# Reading a minibinder interface through its substitutions

The target is a DUF4258 domain-containing protein from Paenibacillus.

Target sequence: MDELANSGVKYNPNDVVAVTRNADGKLVWIENGNSQAGLNHILNHADDFAAKGISQGQLPEFITKAVSGGKIVGYQGKGTGRPIYEVSFNGQTQRVAITTGNNGFIVGANPVSIK

Starting binder sequence: GEFFEFDLGGLSPEEYVEKLAEELPIFRNKEYREDLLEALEEGDYDFAREVMIEVVLEVHYNLPEDKVDEFLEKLNKIVKVNIKEVKKYLRERR

Modelled complex:
């Protein structure tokens, strides 16, 4: 069963890379996208992720794990639209800020340093 | 990065966001307003554009196509919007 197709959200059915649910049970998904939104936009930070031991091929897995099983430890910005998730990945504690639209589309992500 | 270009036209980030909220009620949403304001204050235009994507997707999800078109035209008066590319992006999302 295709959960996105049955959810009523608008999405690009030919471009879905990964689907999961966040801690609240809401569908969240990644599309390949373009330079503005989606995985291809997130790849603008590929060197930053690689410096933390997260290869670009691992990004869909890392982001979905962060959203579904990570702990929100803060927010980038004054609102709540860009939570910072803390999650264990590749044997290391990692932080990632993830921009998710209200409908569950993952717009962007960038790694966050742990201090 | 060409869906949205921010030209504040001499306005402070706060004045610019207030102008958006006057014209487009969705920017009265505290989360969108505050995120956009901080992004512009810090010069974080990648974050500002991500906020705009969130807004446009919410409008697209909740309104019929003719109202989405009206929204984009009004938005374009304040934020330079590549309307052709944004509409193409939205049409791919069903």
């Amino acid at each position: 069963m295709d959960e996105l197709a049955n959810s009523g959200v608008k999405y690009n059915p030919n471009d879905v890379v990964a689907v999961t649910r966040n801690a609240d049970g809401k569908l969240v998904w990644i599309e390949n996208g373009n330079s503005q939104a989606g995985l291809n936009h997130i790849l603008n930070h590929a060197d930053d992720f690689a410096a933390k031991g997260i290869s670009q091929g691992q990004l869909p897995e890392f982001i979905t794990k962060a959203v579904s099983g990570g702990k929100i430890v803060g927010y980038q910005g004054k609102g709540t639209g860009r939570p910072i998730y803390e999650v264990s990945f590749n044997g290391q504690t990692q932080r990632v800020a993830i921009t998710t639209g209200n409908n569950g589309f993952i717009v962007g992500a960038n790694p966050v340093s742990i201090k | 990065g060409e869906f949205f270009e921010f030209d504040l036209g001499g306005l402070s980030p706060e004045e610019y966001v207030e102008k958006l909220a006057e014209e487009l009620p969705i920017f009265r949403n505290k989360e969108y307003r505050e995120d956009l304001l901080e992004a512009l204050e810090e010069g974080d235009y990648d974050f500002a554009r991500e906020v705009m994507i969130e807004v446009v997707l919410e409008v697209h999800y909740n309104l019929p196509e003719d109202k989405v078109d009206e929204f984009l035209e009004k938005l374009n008066k304040i934020v330079k919007v590549n309307i052709k590319e944004v509409k193409k992006y939205l049409r791919e999302r069903r």

Every structure and every effect on binding described here comes from computation rather than experiment.

## Around target F105 and K10

Problem: What does Y to F at position 89, in the binder's helix 5, do to the starting design?

Solution: It brings a large predicted gain. Y89 only grazes target N34, A37 and F105, whereas F89 settles against A37 and F105. Removing the hydroxyl probably suits this nonpolar patch. This variant becomes the baseline, the best design so far, on which further trials build.

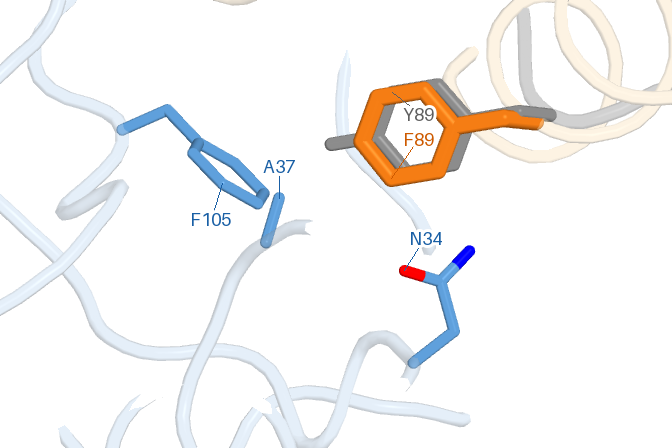
Y to F at position 89, with the old side chain gray, the new one orange, and target N34, A37 and F105 blue. Here and below, any dashes link polar atoms that lie close in one sampled model; the text counts only contacts that most of the models share.

Problem: How does Y to G at position 61, in helix 3, fare?

Solution: Predicted affinity rises sharply, and G61 joins the baseline. The tyrosine rests on target V9, K10 and N103, while glycine merely brushes K10. Lost contact does not explain a gain, though a bulky side chain may fit this loop awkwardly.

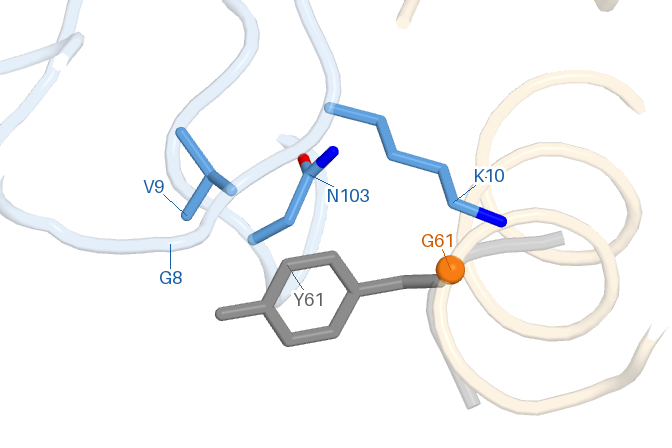
Y to G at position 61, beside target V9, K10 and N103.

Problem: What follows from I to T at position 53 and L to T at position 57, both in helix 3?

Solution: Computed binding goes far down, so the baseline stands. T53 keeps isoleucine's contact with target V107 but loses A37, and T57 gives up leucine's hold on target F105. Small, polar threonines probably cover this hydrophobic surface poorly.

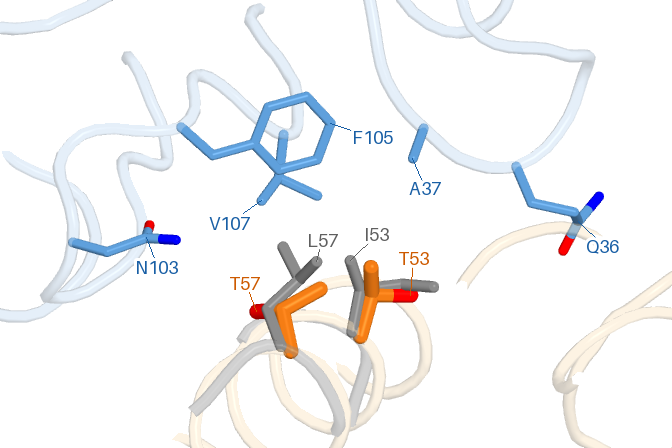
I to T at position 53 and L to T at position 57, near target A37, F105 and V107.

## Target R82 and the K10 loop

Problem: What about F to Q at position 47, also in helix 3?

Solution: Predicted binding is reduced, and F47 stays. Both side chains lie against target R82, and glutamine adds a hydrogen bond to it. However, binder D44 loses its salt bridge to R82. An aromatic face may be the better partner for the flat end of arginine.

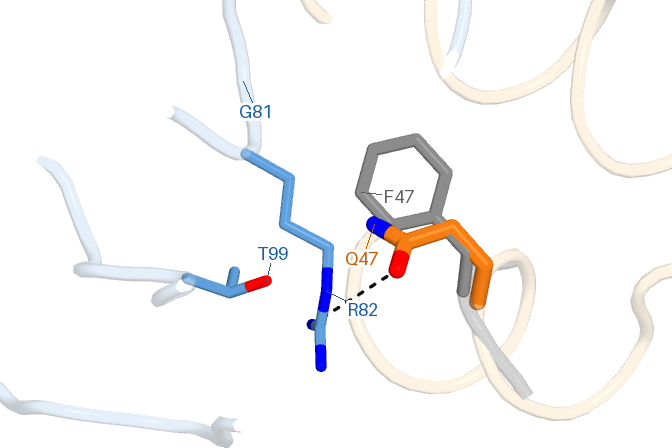
F to Q at position 47, with target G81, R82 and T99.

Problem: How do Y to K at position 32, in helix 2, and E to D at position 50, in helix 3, compare with the baseline?

Solution: They give a large predicted loss and are dropped. K32 lacks tyrosine's hydrogen bond to target N102. D50 still bonds to target H41 and gains a salt bridge with R82, but loses T99, probably because aspartate is shorter. Either substitution could be responsible.

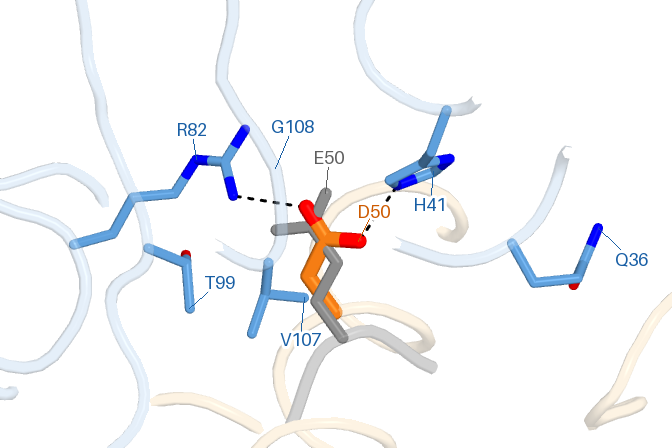
E to D at position 50, among target H41, R82, T99 and V107.

Problem: What is the effect of H to I at position 60, in helix 3?

Solution: Predicted affinity falls steeply, so H60 remains. Histidine lies along target K10, with a backbone hydrogen bond between the two residues. Isoleucine loses the bond and most of the contact, perhaps because its branched shape fits poorly beside the lysine.

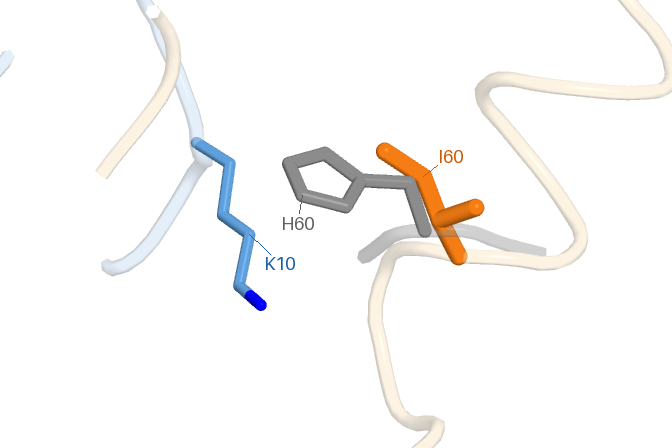
H to I at position 60, next to target K10.

Problem: What happens with E to S at position 31, in helix 2, and R to H at position 93, in the binder's tail?

Solution: The pair is predicted to be very harmful and is set aside. Binder E31 only skims target N102, while S31 bonds to target T80 and G81. H93, however, trades arginine's salt bridges with target D15 and E31 for a hydrogen bond to the latter, and leaves target Y11 and N12. The lost charge pairing may outweigh the new bonds.

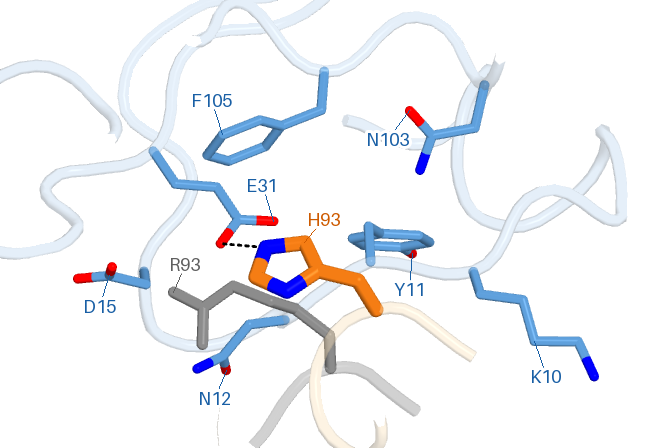
R to H at position 93, near target Y11, D15, E31 and F105.

Problem: How does F to Q at position 47 fare alongside E to Q at position 92, in helix 5?

Solution: Computed binding goes down, and neither is kept. Here Q47 leaves target R82 and only grazes Q76, while position 92 stays at the fringe of target Y11 and N12. Given its earlier trial alone, Q47 is the likelier cause.

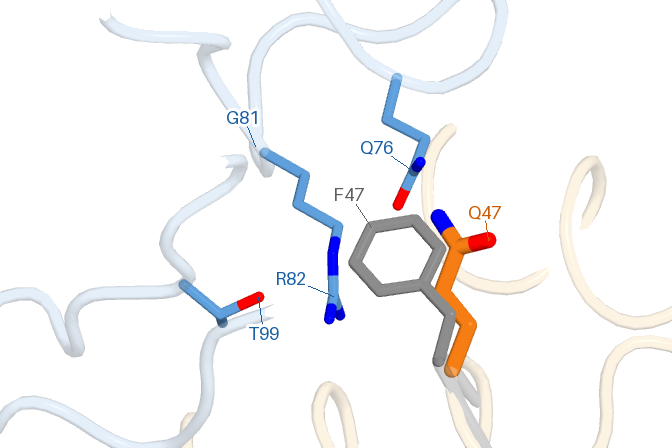
F to Q at position 47, with target Q76 and R82.

Problem: What comes of G to Q at position 1, the binder's first residue, with H to F at position 60?

Solution: The result is a predicted loss, leaving the baseline in place. Position 1 hardly meets target Q36 either way, and F60 preserves both the packing and the backbone bond with target K10. The contacts do not explain this outcome.

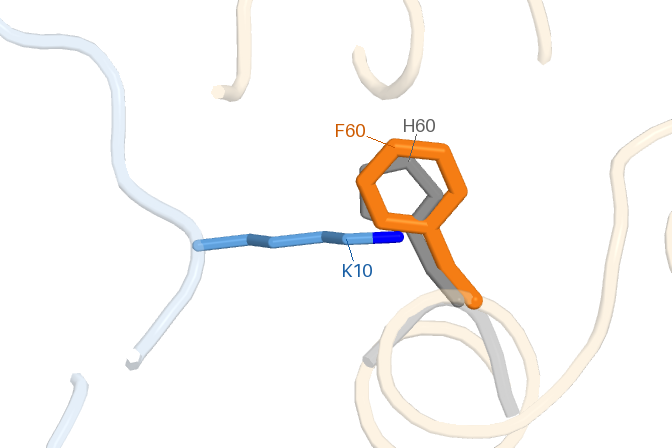
H to F at position 60, beside target K10.

## The target's K78 loop and other flanking loops

Problem: What do E to K at position 38, in helix 2, and F to I at position 89 do together?

Solution: Predicted binding is greatly reduced, so both are discarded. K38 still touches target G77 and K78 but loses glutamate's bonds to the loop's backbone, and puts a positive charge near a lysine. I89 shifts from target A37 and F105 to N34. Both may contribute.

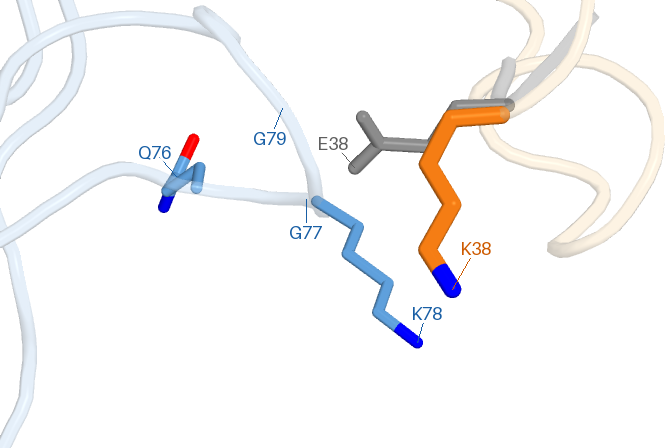
E to K at position 38, along target G77, K78 and G79.

Problem: How about F to L at position 3, in the binder's opening loop, with G to E at position 61?

Solution: Predicted affinity falls, and the baseline holds. L3 retains phenylalanine's contacts with target Q36, while E61 adds hydrogen bonds to target K10 and N103. These contacts offer no clear explanation, although the earlier tyrosine result also suggests that position 61 prefers glycine.

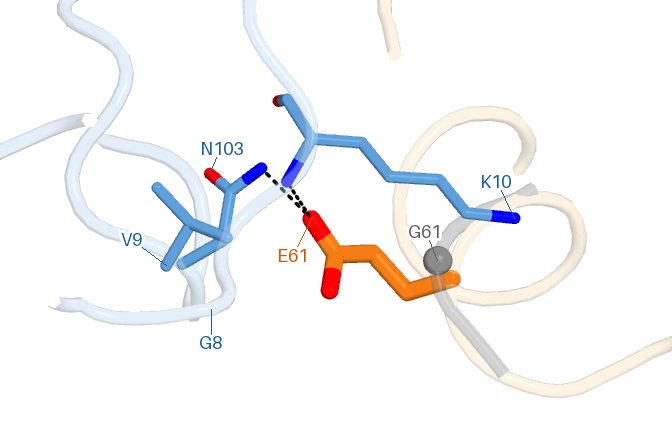
G to E at position 61, near target K10 and N103.

Problem: What results from E to P at position 2, in that same binder loop, and E to S at position 38?

Solution: Predicted binding is improved, and both enter the baseline. P2 gives up a hydrogen bond to target Q36. S38 keeps the bond to the backbone of target K78 but not G79. Meanwhile binder D35 gains a bond to target T80, and binder E50 a salt bridge with target R82, so the benefit may be indirect.

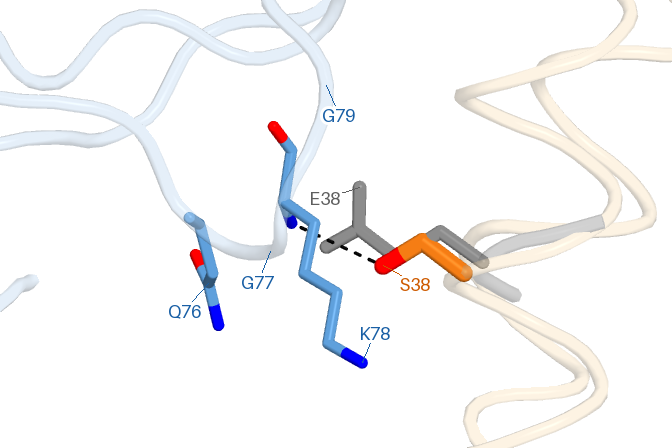
E to S at position 38, beside target G77, K78 and G79.

Problem: What does E to D at position 41, in helix 2, do?

Solution: Predicted binding is essentially unchanged, and E41 stays. The shorter aspartate loses the salt bridge to target K78, suggesting that this pairing contributes little.

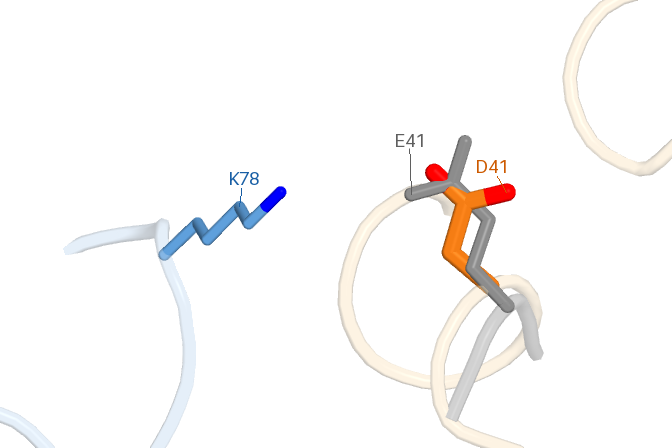
E to D at position 41, with target K78.

Problem: How do Y to N at position 32 and E to Q at position 58, in helix 3, fare?

Solution: They are predicted to be harmful and are not retained. Binder Y32 and E58 each hydrogen-bond to target N102, and neither replacement does. Asparagine probably lacks the reach, and glutamine is a weaker acceptor than glutamate.

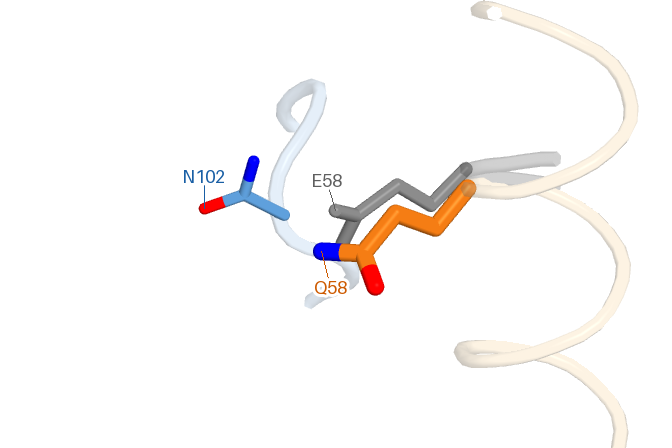
E to Q at position 58, next to target N102.

## Along the binder's helix 3

Problem: What follows from E to Q at position 50 with G to L at position 61?

Solution: A large predicted loss rules out the pair. Q50 keeps its contacts with target T99 and V107 but loses the H41 bond and the R82 salt bridge. L61 only skirts the target's K10 loop. Lost charge and added bulk are both plausible causes.

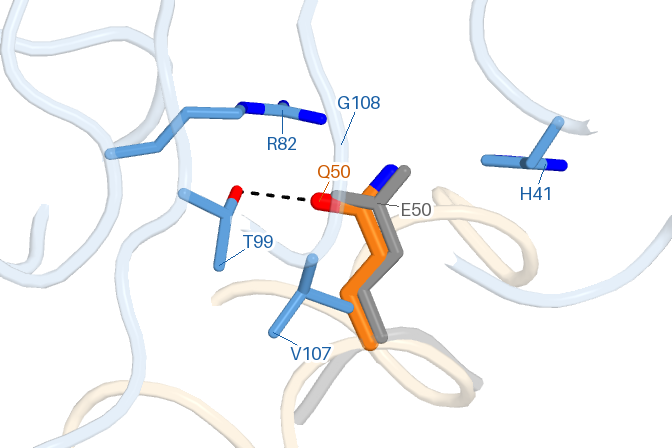
E to Q at position 50, among target H41, R82, T99 and V107.

Problem: What about I to Y at position 53?

Solution: Computed binding goes down sharply, so I53 remains. Tyrosine keeps target A37 but exchanges V107 for Q36. The site seems to suit a medium-sized aliphatic side chain better than a large ring.

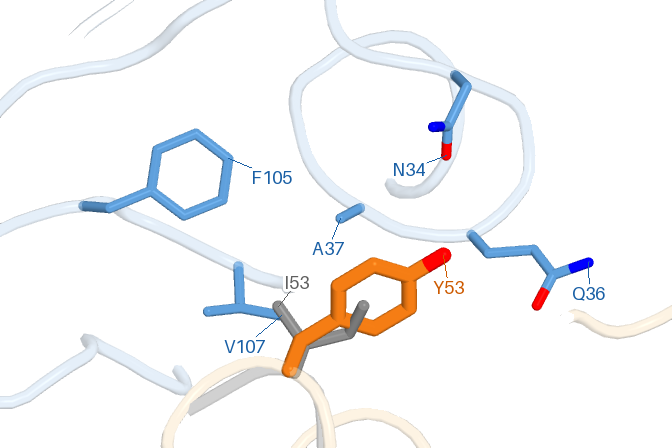
I to Y at position 53, near target Q36, A37 and V107.

Problem: What happens with D to E at position 46 and E to A at position 54, both in helix 3?

Solution: Predicted affinity rises, and the baseline takes both. D46 has no lasting target contact, whereas the longer E46 hydrogen-bonds to target H41 and H45. A54 surrenders most of glutamate's contact with target T99 and G101. Reaching the histidines is a plausible reason, but neither substitution is tested alone.

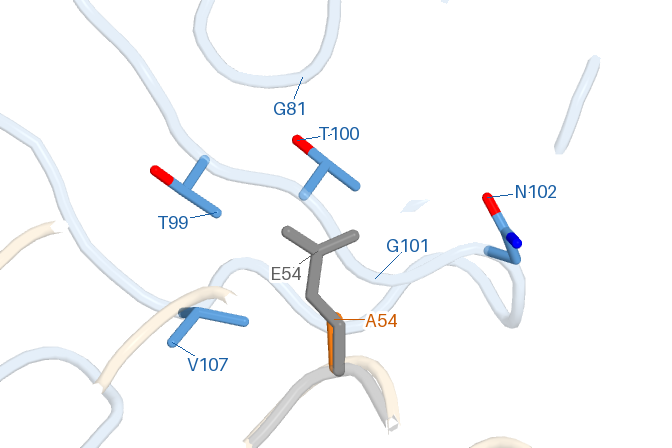
E to A at position 54, beside target T99 and G101.

Problem: How do H to E at position 60 and E to Q at position 92 compare with the baseline?

Solution: Computed binding stays about level, and the baseline is retained. E60 still lies against target K10, with a salt bridge perhaps compensating for the lost backbone bond. Q92 makes firmer contact with target N12.

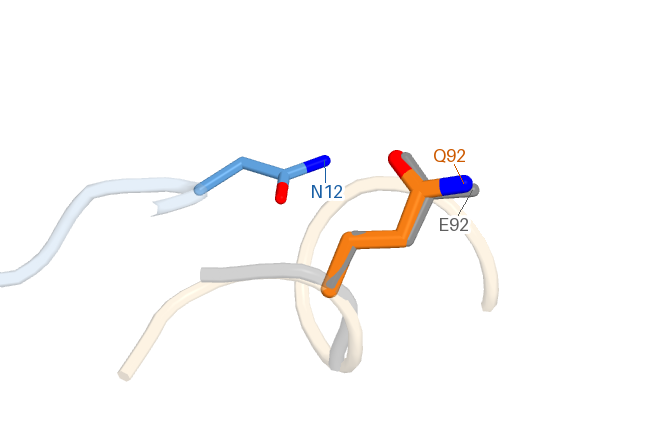
E to Q at position 92, with target N12.

## The whole interface

The best design overall carries P2, S38, E46, A54, G61 and F89, a large predicted gain over the start.

Final binder sequence: GPFFEFDLGGLSPEEYVEKLAEELPIFRNKEYREDLLSALEEGDYEFAREVMIAVVLEVHGNLPEDKVDEFLEKLNKIVKVNIKEVKKFLRERR

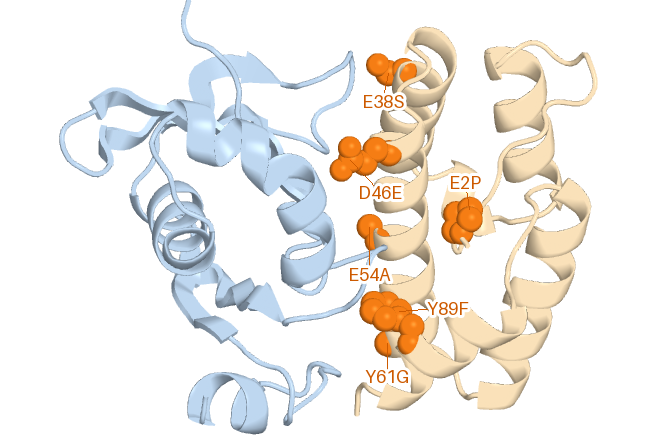
The final complex, with the target pale blue, the binder pale orange, and side chains that differ from the start as orange spheres.

The predictions favor hydrophobic cover for target A37, F105 and V107, supplied by binder I53, L57 and F89. They also favor long acidic side chains: binder E46 reaches target H41 and H45, and binder E50 engages target H41, T99 and R82, with aromatic binder F47 against that arginine.

Around this core, the favored binder offers hydrogen bonds from Y32 and E58 to target N102, and from D35 and S38 to the backbone of the target's K78 loop. Binder H60 lies against target K10, and binder R93 pairs its positive charge with target E31.

On the binder, the predictions argue against tyrosine at 53, 61 or 89, glutamine at 47 and isoleucine at 60. Paired trials also caution, less conclusively, against threonines at 53 and 57, shortening or neutralizing E50, lysine at 38, and replacing Y32, G61 or R93. Extra hydrogen bonds alone do not ensure better predicted binding.